User: The target is the acetyl-CoA carboxylase biotin carboxyl carrier protein from Clostridium.

Target sequence: MYKKIQIQNFNKEDKREDKIITDVEENFNVVKSPIVGTFYKSSGPKQDPFVKIGHKVKKGEVLCIVEAMKLMNEIESEFEGEVVEILAKDGEMVEYGEPLIKIKYNLCINQ

Starting minibinder sequence: QNAYYEIYKRLSKEGKRAFIRMLAEKVESRDPSEERKREYVRYFMRLQAEPTRENMDAFVALLEQ

In silico complex, binder last:
Amino acid sequence: MYKKIQIQNFNKEDKREDKIITDVEENFNVVKSPIVGTFYKSSGPKQDPFVKIGHKVKKGEVLCIVEAMKLMNEIESEFEGEVVEILAKDGEMVEYGEPLIKIKYNLCINQ
Amino acid sequence: QNAYYEIYKRLSKEGKRAFIRMLAEKVESRDPSEERKREYVRYFMRLQAEPTRENMDAFVALLEQ
């Protein structure tokens, strides 16, 4: 229980003050739907999702499906990086331009 | 040649979205072959990206074939 006390004492203060320096740039790309339709995470009802949070993707890798006009449209990633969020819900309607999947990429800052 | 774009252009933002969904439903009701479906989707994506008279007319012409 001794580690809990340290965490609780931190949380008594306004957490916003602990974020005085939030200049760390978030390097994200958002994959958006190119068509109105129904979002699916997998190719079929008993199939594994194309991607999960933490999945490393390359350009051209299939991320999801948007079904339009009874055609399963595979949505390929335009980006390389790590899936950090799946914004659309399986089996639900998405609009043109609606955010589907958030991908984090690393800028190579070597020195 | 058809009145689709004339109706579309006068609709509200939400009405425009509903009109586009109605067009997709018309394709589904035709139960097209897989190759035909891909053609519809290609034209439909173009229409959604650039909802011009030309793109509407092209999609409707395809739909009415």

Advisor: All structures here are computer models, and the binding outcomes drawn from them are predictions, not measurements.

User: The first design mutates the binder with V27K and Y40E. Val27 rests against target Met69, which Tyr40 only grazes. What happens?

Advisor: It scores below the starting design, which remains the reference. No reliable bound arrangement emerges, so the new contacts are unknown. Two charged groups probably make poor neighbors for a nonpolar methionine.

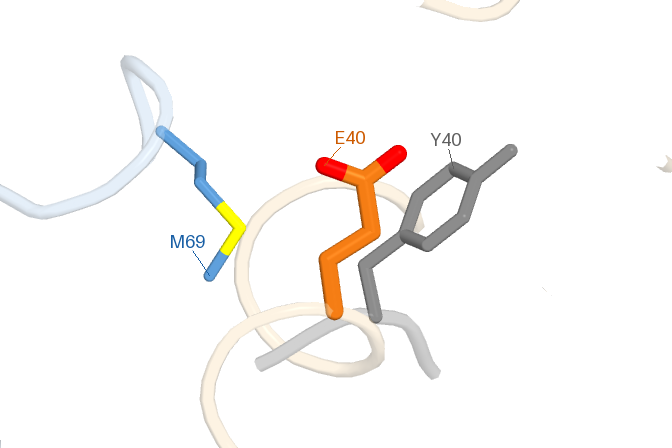
Y40E is overlaid on the earlier pose near Met69, with the old side chain gray, the new one orange and target residues blue. Each close-up shows one of several predicted models, with close polar atoms joined by dashes; only those that persist from model to model count as bonds in the text.

User: What about R38L and A49V? Arg38 lies against target Leu71, and Ala49 just brushes target Tyr96.

Advisor: The pair is predicted to weaken binding, and the docking is uncertain. Leucine would seem a natural partner for Leu71, so the old contacts offer no clear explanation.

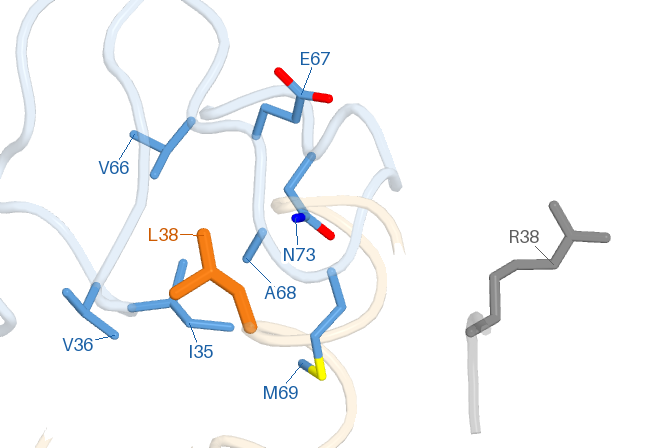
R38L is overlaid on the earlier pose near target Ile35, Ala68, Met69 and Asn73.

User: Next are E28A and F44I. Glu28 touches target Met69 and Lys70, while Phe44 covers target Ile35, Val36 and Met69.

Advisor: This is expected to be a weaker binder, with no dependable placement on the target. Alanine may be too short to reach Lys70, and branched isoleucine may fit the hydrophobic patch poorly.

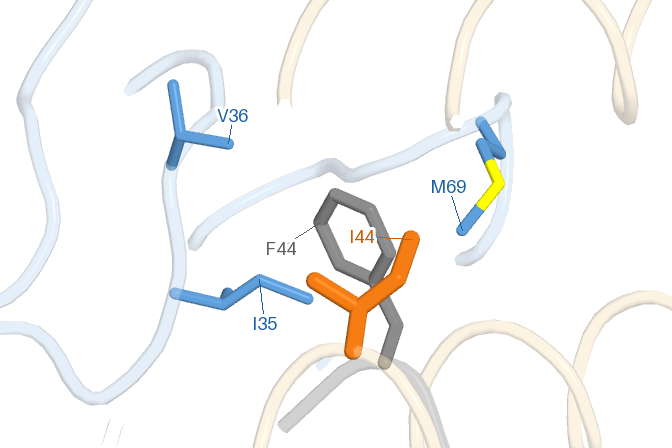
F44I is shown with target Ile35, Val36 and Met69.

User: And V27W with Q48S? Val27 contacts target Met69. Gln48 hydrogen-bonds to the backbone of target Val36 and leans on target Tyr96.

Advisor: The design scores below the reference, and its binding mode is unresolved. Tryptophan could crowd Met69, while serine is probably too short for glutamine's hydrogen bond.

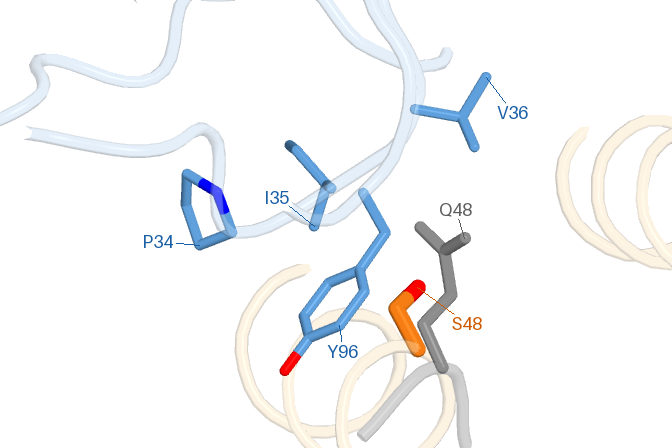
Q48S is shown with target Pro34, Ile35, Val36 and Tyr96.

User: How do R38W and Q48H fare? They replace the arginine beside target Leu71 and the glutamine bonded to target Val36.

Advisor: Predicted binding weakens, without a trustworthy complex to inspect. Both mutations put rigid rings in place of flexible chains, and histidine may be unable to aim at the Val36 backbone.

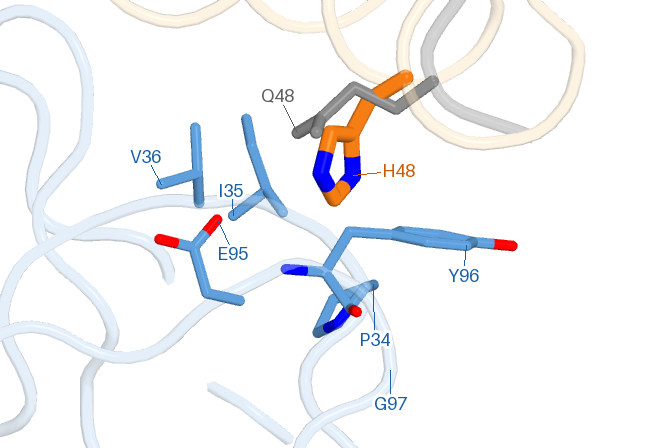
Q48H is overlaid on the earlier pose near target Ile35, Val36 and Tyr96.

User: Consider Y40W and M45K. Tyr40 skims target Met69, and Met45 sits against target Pro34 and Ile35.

Advisor: This too scores below the reference and has no well-defined pose. Lysine would bring a charge to a nonpolar surface, and tryptophan may be too bulky. Either could be responsible.

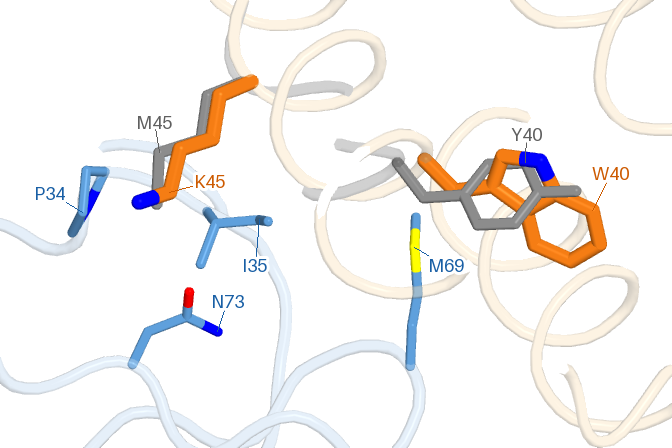
M45K and Y40W are shown with target Pro34, Ile35, Met69 and Asn73.

User: What about K37R and F44M? Lys37 touches target Leu71, and Phe44 spans target Ile35, Val36 and Met69.

Advisor: The design scores far above the starting one and becomes the reference, carrying both mutations forward. Arg37 hydrogen-bonds to the backbone of target Met69 and lies along target Lys70, despite their like charges. Met44 keeps the Ile35 and Met69 contacts but gives up Val36.

Elsewhere, binder Arg17 meets target Glu95, Glu28 hydrogen-bonds to the Lys70 backbone, and Tyr40 settles against Met69. Arginine's reach and hydrogen-bond donors may anchor this target loop, while flexible methionine may let the binder seat better. Their contributions cannot be separated.

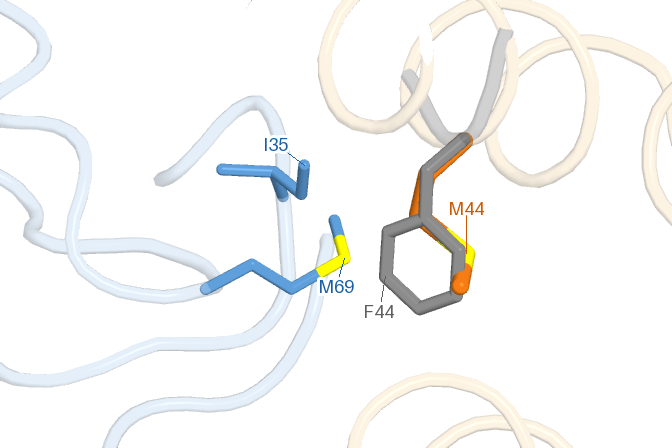
F44M is shown with target Ile35 and Met69, with the old binder overlaid on the new pose.

User: From there, what do I20V and R37N do? Ile20 has only slight contact with target Val36, and Arg37 bonds to the target's Met69 backbone.

Advisor: They are predicted to weaken binding sharply, and no convincing pose remains. Asparagine probably cannot reach as far as arginine, though shrinking Ile20 may also matter.

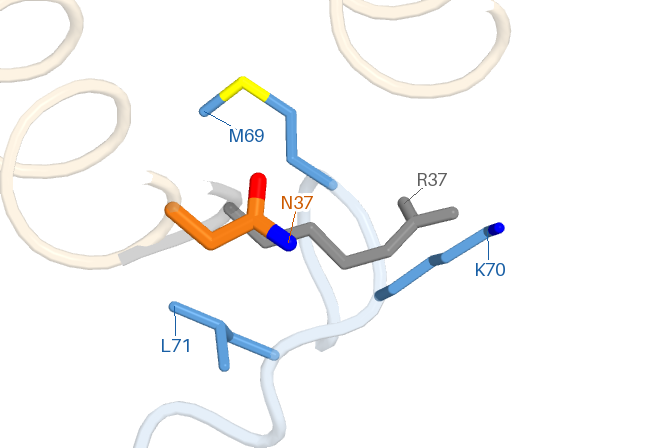
R37N is shown with target Met69, Lys70 and Leu71.

User: And E28S with R38S? In the reference, Glu28 touches target Met69 and Lys70 and hydrogen-bonds to their backbone. Arg38 rests on target Leu71.

Advisor: A weaker binder is expected. Ser28 still touches Lys70 but loses the hydrogen bonds and the Met69 contact, and Ser38 hardly reaches Leu71. Binder Arg21 picks up target Val36, apparently too little to compensate for the shortened side chains.

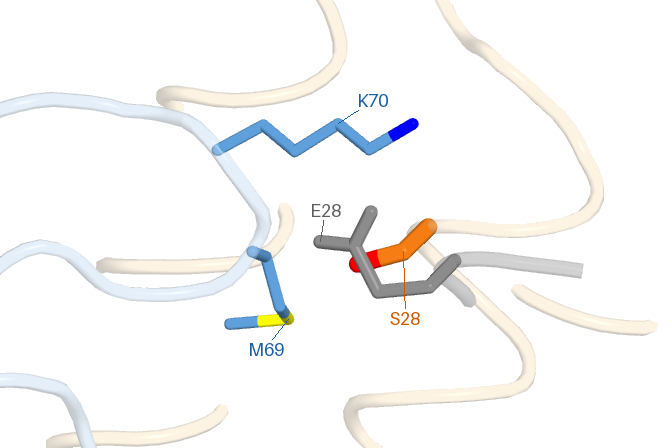
E28S is shown with target Met69 and Lys70.

User: Next come R38V and V41I. Arg38 contacts target Leu71, and Val41 nestles among target Ala68, Met69 and Leu71.

Advisor: This scores far below the reference. Yet Val38 keeps Leu71, and Ile41 adds target Ile35 and Asn73 to its neighbors. Binder Arg21 also gains target Val36, and Arg37 gains Leu71. The contacts alone don't explain the drop. Isoleucine might overfill a snug site, or position 38 might need a long, charged side chain.

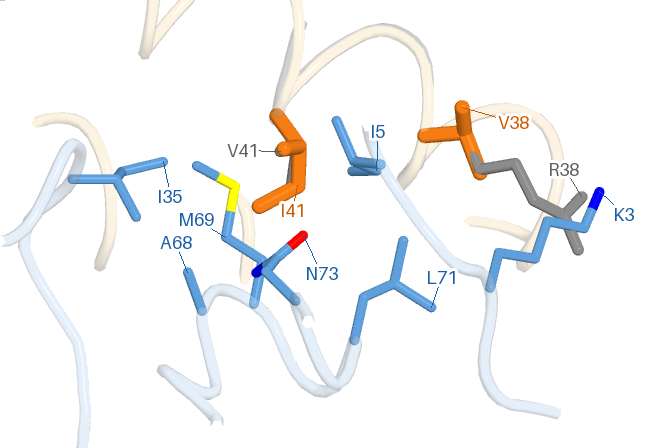
V41I and R38V are shown near target Ile35, Ala68, Met69, Leu71 and Asn73, with the old binder overlaid on the new pose.

User: What does Y40F do alone? Tyr40 now lies against target Met69.

Advisor: It is predicted to strengthen binding, and this design becomes the reference. Phe40 keeps the Met69 contact, while binder Arg21 gains target Val36 and Val41 gains target Ile35. Only a hydroxyl is removed, which suggests that a wholly nonpolar ring of this size suits the methionine better.

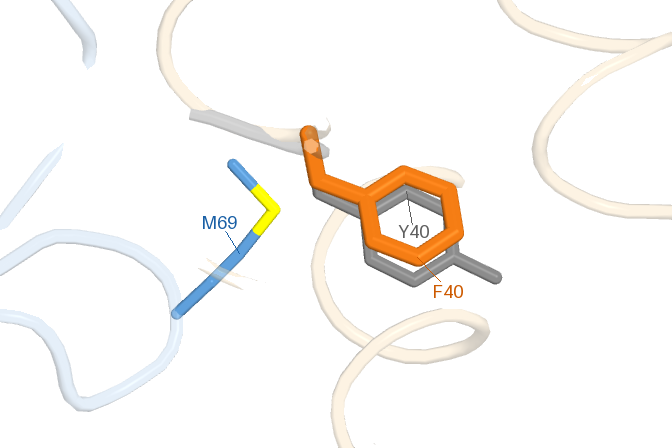
Y40F is shown with target Met69.

User: What about E25A and R30M? Neither Glu25 nor Arg30 has a steady contact with the target.

Advisor: The design scores above the reference and replaces it, so both mutations stay. Ala25 and Met30 make no lasting target contact either, leaving the gain unexplained by the interface. Both residues favor helices, so they may steady the binder's second helix.

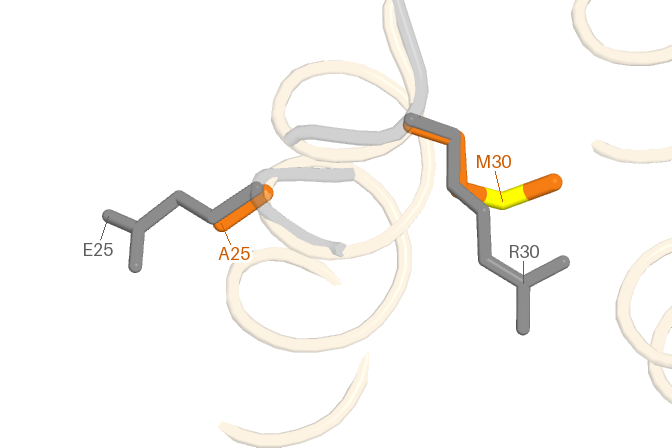
E25A and R30M are shown, with no target residue close enough to draw.

User: And R38K alone, where the arginine meets target Leu71?

Advisor: Predicted binding is essentially unchanged, and the reference keeps Arg38. Lys38 also rests on Leu71, probably because both residues offer a long hydrocarbon stem with a positive tip.

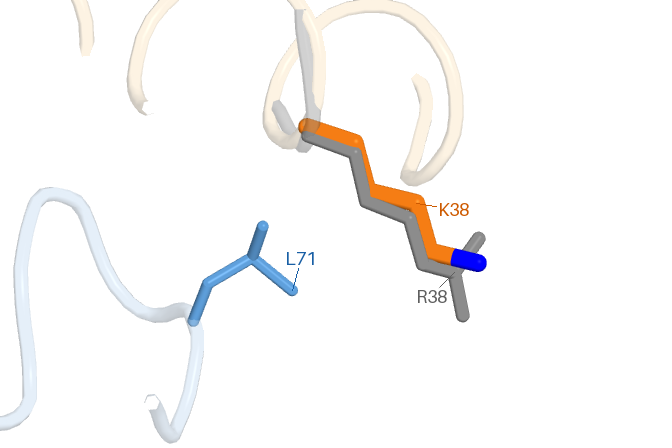
R38K is shown with target Leu71.

User: How about V27K and F40L? Val27 and Phe40 both contact target Met69.

Advisor: This is expected to be a much weaker binder, and it cannot be placed reliably. Lysine again brings charge near Met69, and leucine lacks the ring's broad face, so either may spoil the fit around that methionine.

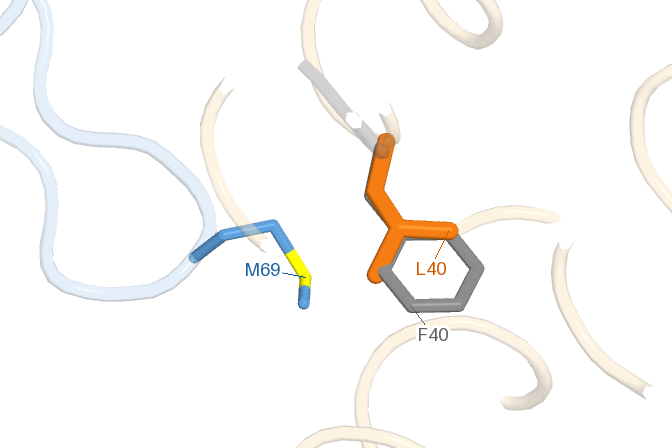
F40L is shown with target Met69.

User: What do V27M and Q48N do? Val27 touches target Met69, while Gln48 bonds to the target's Val36 backbone and contacts its Tyr96.

Advisor: The design scores far below the reference, with its pose in doubt. Asparagine keeps the amide but is a carbon shorter, perhaps too short for the bond. Methionine may be too long for valine's space.

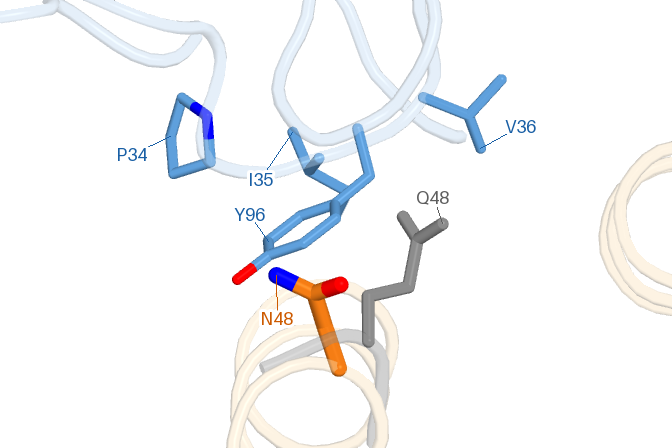
Q48N is overlaid on the earlier pose near target Pro34, Ile35, Val36 and Tyr96.

User: And Q48D with A49M? Gln48 holds that bond to target Val36, and both it and Ala49 now touch target Tyr96.

Advisor: A large loss of binding is predicted, again without a credible complex. Aspartate is shorter than glutamine and cannot normally donate a side-chain hydrogen bond, while methionine may crowd Tyr96.

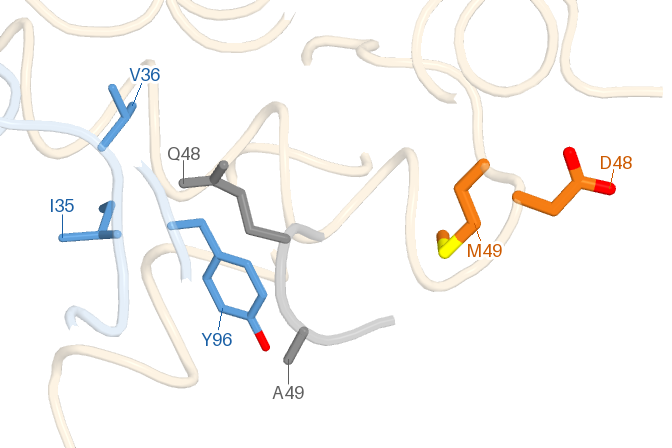
Q48D and A49M are overlaid on the earlier pose near target Ile35, Val36 and Tyr96.

User: Which design is best overall?

Advisor: The one carrying E25A, R30M, K37R, Y40F and F44M. It scores far above the starting design, and its interface is modeled with confidence.

Final sequence: QNAYYEIYKRLSKEGKRAFIRMLAAKVESMDPSEERRREFVRYMMRLQAEPTRENMDAFVALLEQ

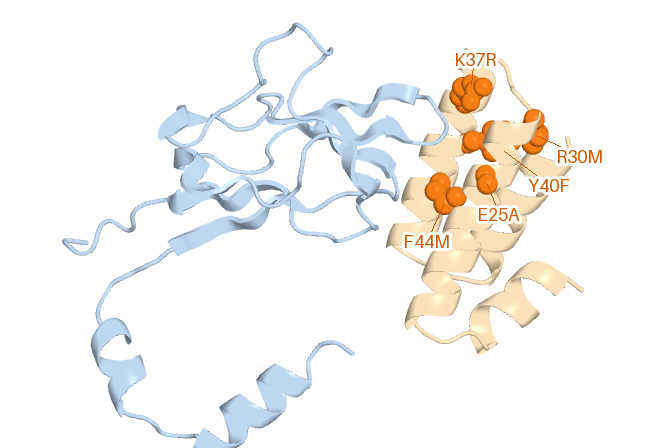
The final complex shows the target in pale blue and the binder in pale orange, with side chains that differ from the start as orange spheres.

User: What does this target want from a binder?

Advisor: The predictions favor a close-fitting nonpolar surround for target Met69, supplied by binder Ala24, Val27, Phe40, Val41 and Met44. Val41, Met44 and Met45 also cover target Ile35. The preference for phenylalanine over tyrosine at 40 has the most direct support, since that mutation is tested alone.

Around this core, the predictions favor long polar side chains. Binder Arg37 and Gln48 hydrogen-bond to the target backbone at Met69 and Val36, and Glu28 lies against target Met69 and Lys70. Binder Arg21 forms a salt bridge with target Glu95, which Arg17 also touches. Arginine or lysine at 38 suits target Leu71, and a small Ala49 fits beside target Tyr96. Away from the interface, Ala25 and Met30 are favored as a pair.

The models argue against charge at binder positions 27, 40 and 45, extra bulk at 27, 41 and 49, shorter side chains at 28 and 37, uncharged residues at 38, and replacing Gln48. These cautions all come from paired mutations, so each is tentative for any single position.